# Side-chain changes in a minibinder for ribosomal protein uL10

The starting design is a 69-residue, three-helix minibinder that rests a loop and its third helix against the target, large ribosomal subunit protein uL10. All structures and binding outcomes here are computed predictions, with no experimental measurement behind them.

Target: MVLLAGTANRRELAVERAAKKEAVESLNGLFQTTSVAIVAHYSGLTVAQMQKLRQQMKQAGASVKVSKNRLAKIALEGTDVAAIGPLLKGPTVIATSSDPVAAPKVAVEFAKANEKFVILGGSMGTTVLNVDGVKALASLPSLDELRAKLVGLVQAPATKIAQVTTAPAAKLARVVQAYASKSEAA

Starting design: EESFEEMMERLYEKAAEGEPISYEEAKALVNALEGNEEIEMADLDEDGWDLFEELDDWVDEREAEEAAA

Folding the sequences together gives this model.
């Protein structure tokens, strides 16, 4: 009796702990290598809509997974994106990508098409992003596009770079928002 | 016919017992979505969806490898 009960409980418990430990280690690795993490609510989405989001993320070189919030919070420890932990409340997904604009671009576009997909915020490295920050990030060129623009910028006069470095991030977000509103009005 | 939810539960139990899941079984699950497009994510078991994500990724990887051959 004691031998059978003890053995069965140990095997079940050991398998369950190993699976959770492996999941945490996999998530931790993902969070350590990602440049950006976006958190969104998916309440009310259908499985077909979620599958479409997954396909769009894969095409952009990003990944999206439904968050197991307890495991994800553990996996975030020691990573640059740990600041998303407080956003992990309720039914959430986490979208990640090595390109800091890939996941935000797909997420923002998907949220426009699907009202029930609600972006909560995210993190770019250690920088916390609110919803407006995620939208602003989604409108920026990719890293490769930025490198091409920097080469072109070097060919332009550099005297105005100091003025740009004093502009707060909020002003940049407002300029992007104003441009988007002008496009809608047309 | 086996619904998407029934197939997902069956494959989850199969995986939990340590039985291997074939490509054909994984592909059938992915294809079953087309007949069940209105199922809400809130009505699914979280662990079952986690398995679906893993199988869907595996199917995509295998099909990409076959297309490259």
């Amino acid at each position: 009796m004691v031998l059978l009960a003890g053995t069965a409980n140990r095997r079940e418990l050991a398998v369950e702990r190993a699976a959770k430990k492996e999941a945490v280690e996999s998530l931790n690795g993902l969070f350590q290598t990602t440049s950006v993490a976006i958190v969104a609510h998916y309440s009310g989405l259908t499985v077909a809509q979620m599958q479409k989001l997954r396909q769009q993320m894969k095409q952009a070189g990003a990944s999206v997974k439904v968050s197991k919030n307890r495991l994800a919070k553990i996996a975030l420890e020691g990573t640059d994106v740990a600041a998303i932990g407080p956003l992990l409340k309720g039914p959430t997904v986490i979208a990640t990508s090595s390109d800091p604009v890939a996941a935000p671009k797909v997420a923002v576009e998907f949220a426009k098409a699907n009202e029930k997909f609600v972006i909560l915020g995210g993190s770019m490295g250690t920088t916390v992003l609110n919803v407006d920050g995620v939208k602003a990030l989604a409108s920026l060129p990719s890293l490769d596009e930025l490198r091409a623009k920097l080469v072109g910028l070097v060919q332009a006069p550099a005297t105005k770079i100091a003025q740009v470095t004093t502009a707060p991030a909020a002003k940049l977000a407002r300029v992007v928002q104003a441009y988007a509103s002008k496009s809608e009005a047309a | 016919e086996e619904s998407f939810e029934e197939m997902m539960e069956r494959l989850y139990e199969k995986a939990a017992e340590g039985e291997p899941i074939s490509y054909e079984e994984a592909k059938a699950l992915v294809n079953a979505l087309e007949g069940n497009e209105e199922i809400e994510m809130a009505d699914l078991d979280e662990d079952g969806w986690d398995l679906f994500e893993e199988l869907d990724d595996w199917v995509d990887e295998r099909e990409a490898e076959e297309a490259a051959a």

Binder L33, I39, M41, L44 and W49 gather around target V47, while the backbones of I39 and M41 hydrogen-bond to target V47 and L45, respectively. Along the third helix, binder D47, D50, E53, D56, D57 and D60 face the basic target residues R54, K58, K65 and K68. Each trial alters the best design so far, called the parent.

## Trial 1: E40I and D56R

With E40I and D56R together, the design is predicted to bind far worse, and the parent stays. Loop residue E40 only grazes target L45 and T46, whereas D56, in the third helix, hydrogen-bonds to target Q51 and forms salt bridges with R54 and K58. The variant has no reliable placement. Arginine probably repels those basic partners, but the effects of the changes cannot be separated.

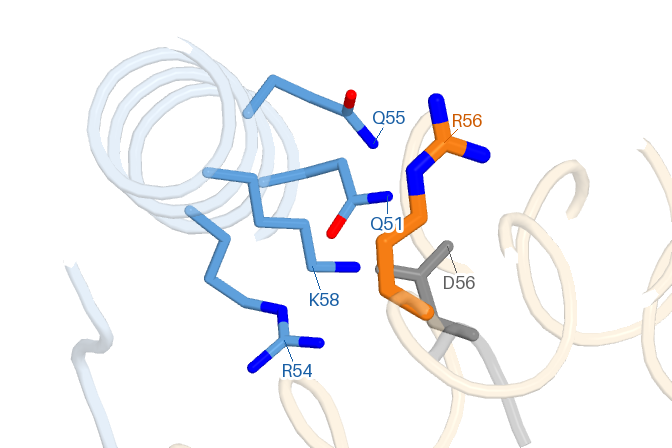
D56R on the parent's pose near target Q51, R54, Q55 and K58, with the old side chain gray, the new one orange and target residues blue. These views use one predicted model apiece and draw its polar contacts as dashes; the text follows the consensus of the predictions, so the two can differ.

## Trial 2: E37F

E37F is predicted to diminish binding and is dropped. In the parent's loop, E37 lies against target A48 and makes a backbone hydrogen bond to T46. With phenylalanine, the binder's position becomes uncertain, perhaps because a bulky ring suits this polar loop site poorly.

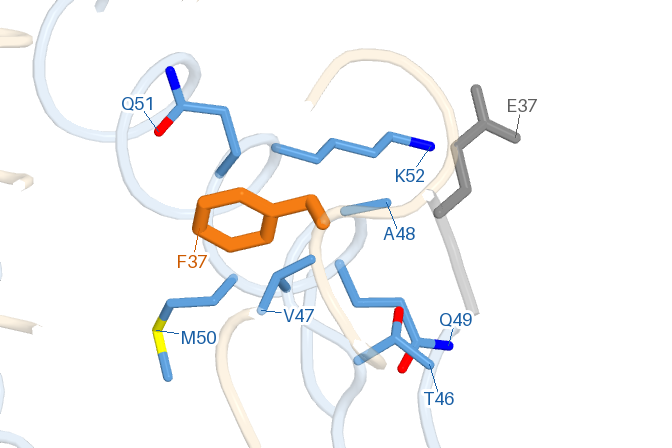
E37F on the parent's pose near target T46, V47 and A48.

## Trial 3: F52M

Predicted affinity decreases sharply with F52M, so phenylalanine stays. F52, in the third helix, rests against target Q51, and the methionine variant cannot be placed with confidence. A flat, rigid ring may support the helix and its contact in a way that a flexible chain cannot.

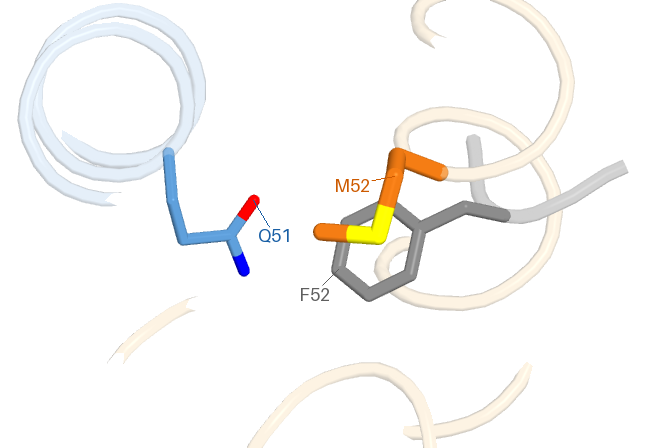
F52M on the parent's pose beside target Q51.

## Trial 4: L33A and D50E

The pair L33A and D50E is predicted to bind far more tightly, and this design becomes the parent. In the second helix, L33 presses on target V47 and Q51, while A33 only brushes V47 and A48. In the third, E50 keeps the salt bridge to target K68 but not the packing that D50 had.

Elsewhere, binder F4 and N36 reach target V47, E34 hydrogen-bonds to target Q55, and E37 loses its backbone bond to target T46. Alanine may let neighboring residues settle closer, and glutamate offers a longer reach, but neither change can be credited alone.

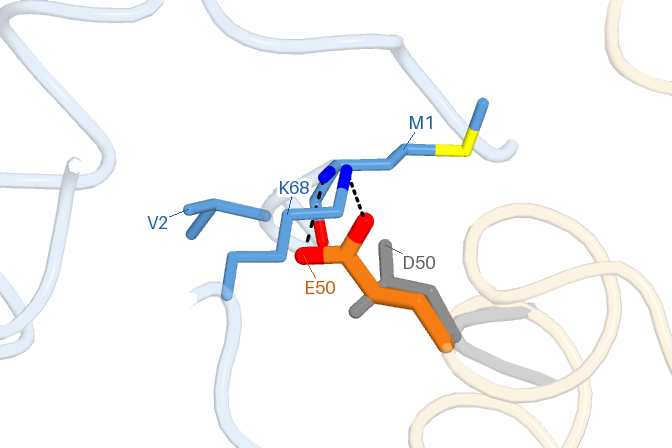
D50E near target M1, V2 and K68, with the old binder laid onto the new pose.

## Trial 5: A33M

A33M makes the modelled interface deteriorate greatly, and alanine is retained. Methionine restores the contacts with target V47 and Q51 that leucine had, and binder W49 gains contact with target R54. More contact is therefore not necessarily better. Together with trial 4, this suggests that a large side chain at position 33 hinders the fit around target V47.

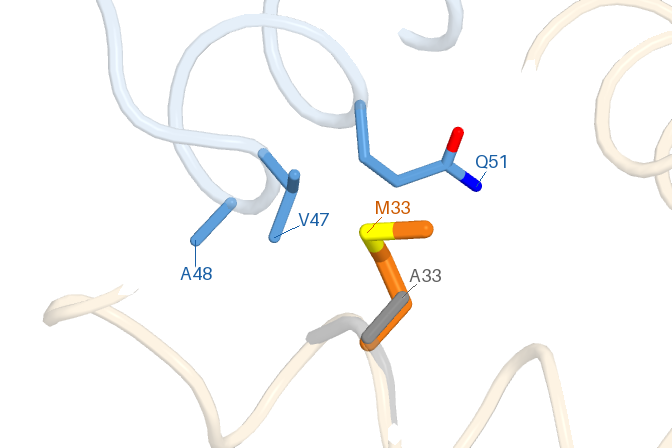
A33M near target V47, A48 and Q51, with the old binder laid onto the new pose.

## Trial 6: D56E

Although it preserves charge, D56E is predicted to bind much more weakly and is discarded. Glutamate keeps the salt bridge to target R54 but loses aspartate's links to Q51 and K58. The binder shifts: E34 trades its hydrogen bond to target Q55 for a backbone bond to Q51, and E50 parts from target K68. Position 56 appears to need aspartate's short reach as well as its charge.

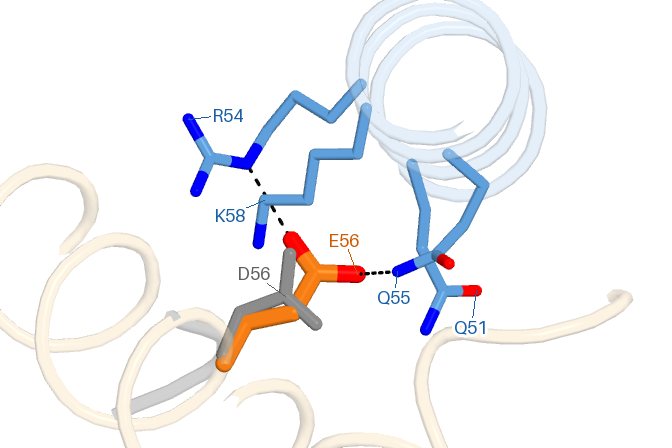
D56E near target Q51, R54, Q55 and K58, with the old binder laid onto the new pose.

## Trial 7: E40L

E40L causes a large decrease in predicted affinity, leaving the parent in place. E40 merely skims target G44, L45 and T46, yet the leucine variant has no dependable pose. Those light contacts do not explain the loss. A bulky hydrophobic residue may disturb the loop between binder I39 and M41, so E40I could have contributed in trial 1.

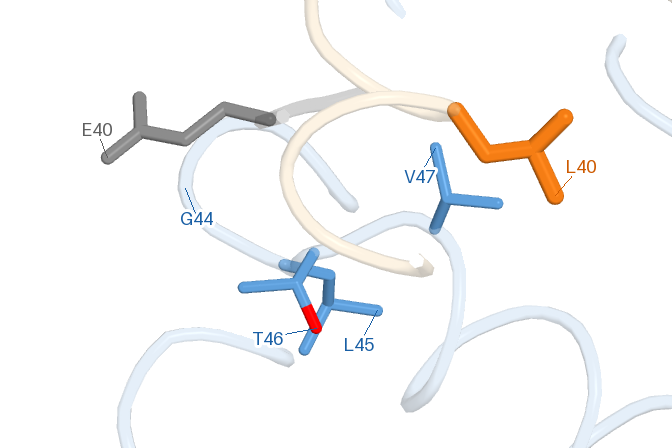
E40L on the parent's pose near target G44, L45, T46 and V47.

## Trial 8: A15D

The A15D variant is predicted to bind worse and is set aside. A15, in the first helix, sits against target V15. Aspartate holds no lasting contact, and the salt bridge between binder E50 and target K68 also disappears. A charged group is probably a poor neighbor for the nonpolar valine.

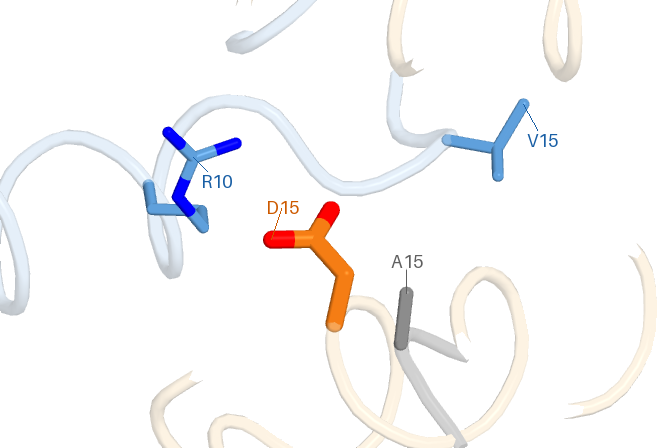
A15D near target R10 and V15.

## Trial 9: E53K

E53K is predicted to diminish binding severely and is not kept. From the third helix, E53 lies along target R54 and K65, forms a salt bridge and a backbone hydrogen bond with R54, and hydrogen-bonds to the backbone of V66. The lysine variant yields no trustworthy arrangement, plausibly because it brings positive charge between basic residues.

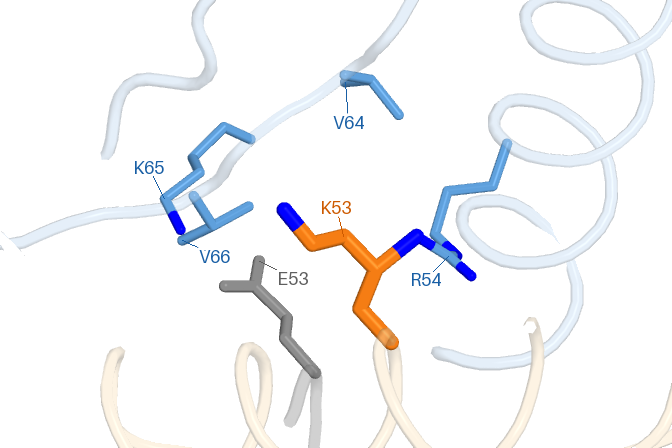
E53K near target R54, V64, K65 and V66.

## Trial 10: A42T

Predicted affinity is about the same with A42T, and the parent stands. Loop residue A42 has no persistent contact, whereas threonine touches target Y42, S43 and P91. The site seems to have room for a small branched side chain without rewarding the extra contact.

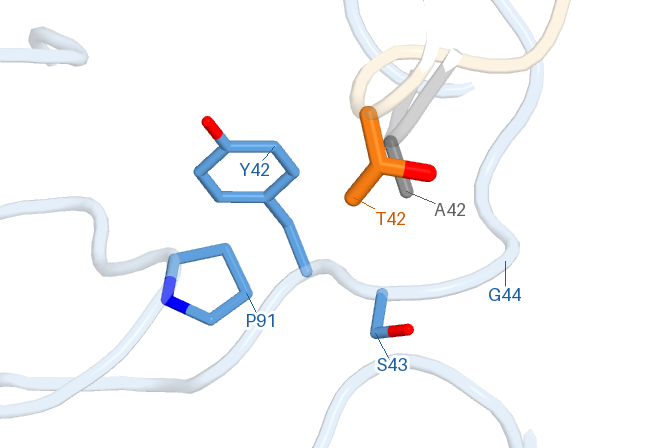
A42T near target Y42, S43, G44 and P91.

## Trial 11: L44I

L44I is predicted to boost binding and is carried forward. Both side chains lie against target V47, but binder A42 now forms a backbone-to-backbone hydrogen bond with target S43. Isoleucine branches closer to the main chain, which may steady the loop in a shape suited to this pairing.

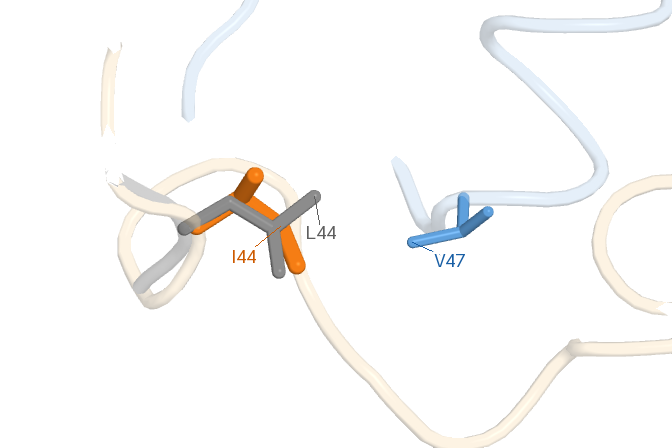
L44I beside target V47.

## Trial 12: E40P

E40P leaves predicted binding essentially unchanged and is not adopted. Like glutamate, proline makes only glancing contact with target S43, L45 and T46, and it no longer reaches G44. Negative charge thus seems dispensable here. Proline may be tolerated, unlike leucine, because it is compact and compatible with the loop's shape.

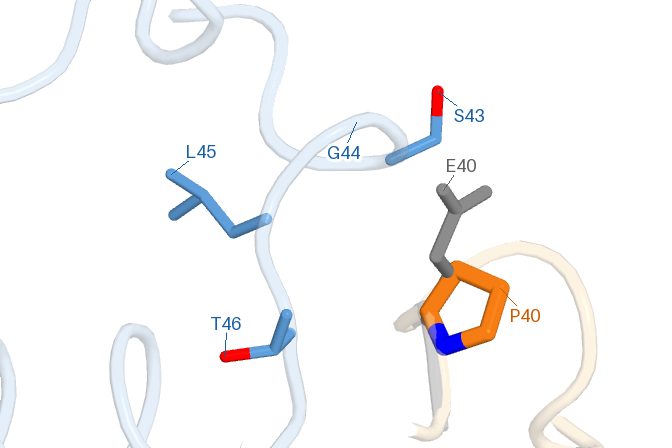
E40P near target S43, G44, L45 and T46.

## Trial 13: E46Y

With E46Y, predicted affinity decreases, so glutamate remains. E46, in the third helix, sits at the fringe of target Y42, S67 and K68, while tyrosine leans on target V66. The new contact may not compensate for removing negative charge near target K68.

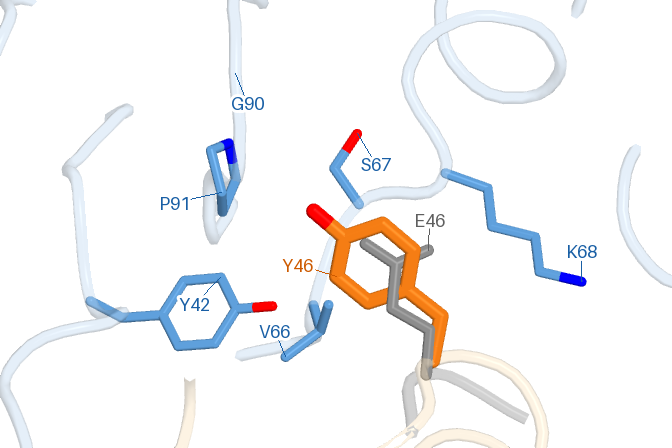
E46Y near target Y42, V66, S67 and K68.

## Trial 14: M8L and E46Y

Combining M8L with E46Y also gives a design predicted to bind worse, and neither change is kept. Position 8, in the first helix, makes no regular target contact with either side chain. Y46 now lies against target V66, S67 and K68 and hydrogen-bonds to the backbones of V66 and K68. Since E46Y is unfavorable alone, it is the likelier cause despite these added contacts.

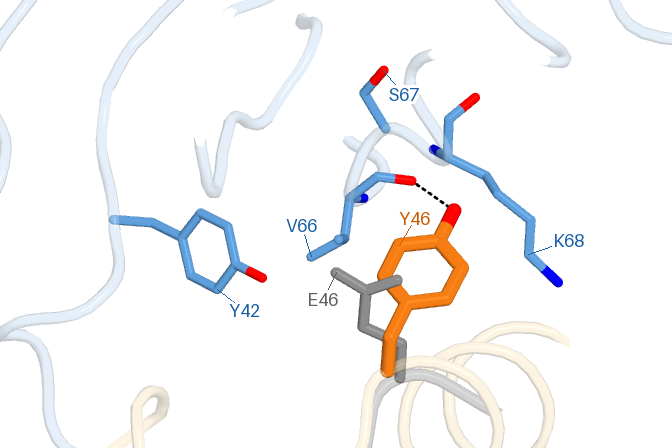
E46Y in the double variant, near target Y42, V66, S67 and K68.

## Trial 15: E5M

The modelled interface improves with E5M, which joins the parent. Neither glutamate nor methionine at this first-helix position stays in touch with the target. However, binder P20 now meets target E12, and binder I21 and Y23 pair backbone to backbone with target L13 and R11, respectively. The effect appears indirect, and the contacts do not show how methionine produces it.

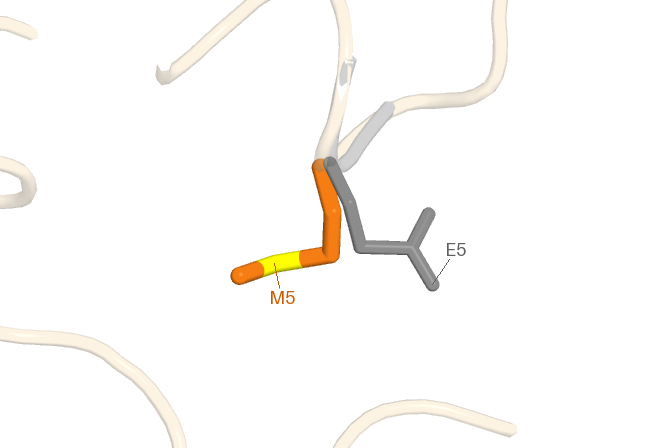
E5M with the old binder laid onto the new pose and no target residue close enough to draw.

## Trial 16: E53F

E53F is predicted to bind far more weakly, and the parent is unchanged. The ring lies against target M50, R54 and V66, but glutamate's salt bridge to R54 and hydrogen bond to V66 are gone. The binder moves, so that A33 meets target V47 and E50 meets target S67 and the K68 backbone. Meanwhile, binder F4, Y12 and P20 lose target V47, M1 and E12, respectively. As with lysine, the likely cost is the missing carboxylate.

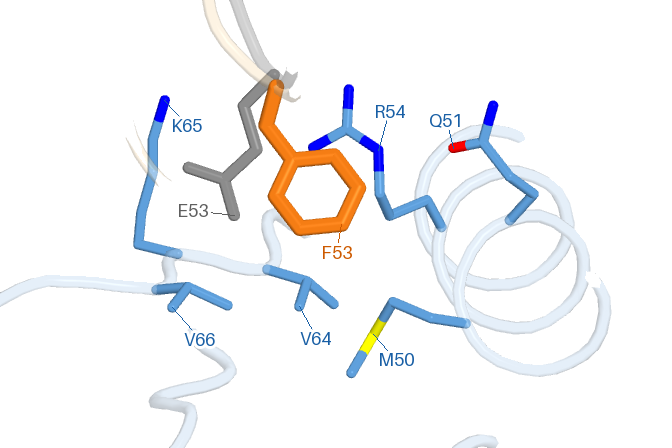
E53F near target M50, R54, K65 and V66.

## Trial 17: M41G and D47Y

The modelled interface deteriorates heavily with M41G and D47Y, and both are rejected. Loop residue M41 nestles among target Y42, S43, L45, V47 and M50 and pairs with the L45 backbone. D47, in the third helix, touches target M1, hydrogen-bonds to its backbone and forms a salt bridge with K68. The variant finds no convincing position. Glycine removes a hydrophobic anchor and tyrosine removes a charge, so either or both could be responsible.

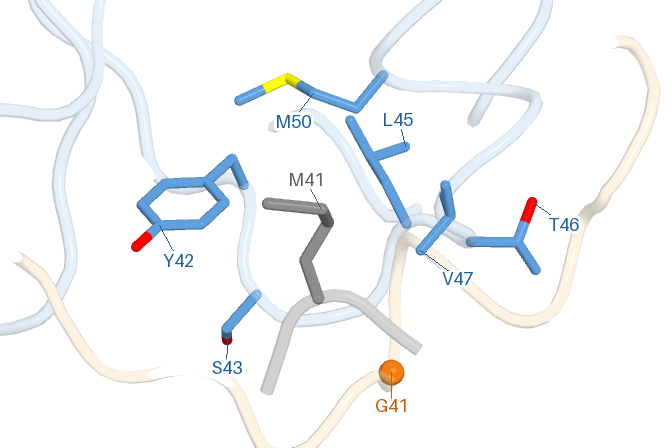
M41G on the parent's pose near target Y42, L45, V47 and M50.

## The final design

The best design overall comes from trial 15 and carries E5M, L33A, L44I and D50E. It is predicted to bind far better than the starting design, with a confidently modelled interface.

Final design: EESFMEMMERLYEKAAEGEPISYEEAKALVNAAEGNEEIEMADIDEDGWELFEELDDWVDEREAEEAAA

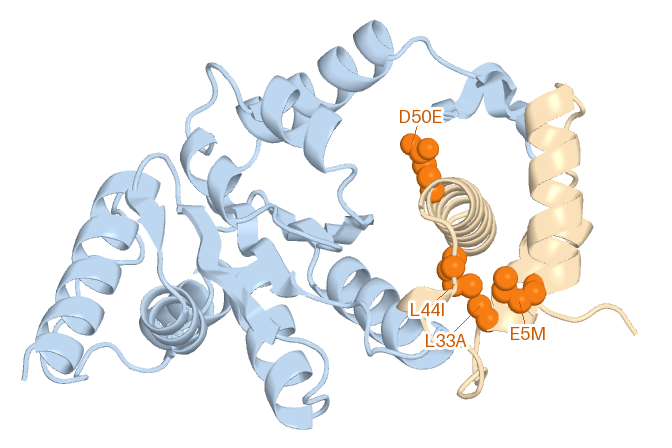
The final complex, with the target pale blue, the binder pale orange and side chains that differ from the start as orange spheres.

## What the predictions favor

Around target V47 and M50, the predictions favor a hydrophobic cluster of binder F4, I39, M41, I44 and W49, with a small residue at position 33 and the ring of F52 against target Q51. Loop backbone bonds to target S43, L45, V47 and A48 accompany this cluster. Further backbone pairing joins binder I21 and Y23 to the target's N-terminal segment, and methionine at binder position 5 seems to help indirectly.

The basic patch of target R54, K58, K65 and K68 calls for acidic partners: binder D47, E50, E53, D56, D57 and D60. The strongest evidence is for glutamate at position 53 and aspartate at 56, where even the longer acid is predicted to bind much worse.

The predictions argue against positive charge facing that patch, aspartate at binder position 15, aromatic rings at 37, 46 or 53, and large hydrophobic side chains at 33 or 40. Added contacts alone are a poor guide, since the modelled interface appears to depend more on matched charge, side-chain size and backbone pairing.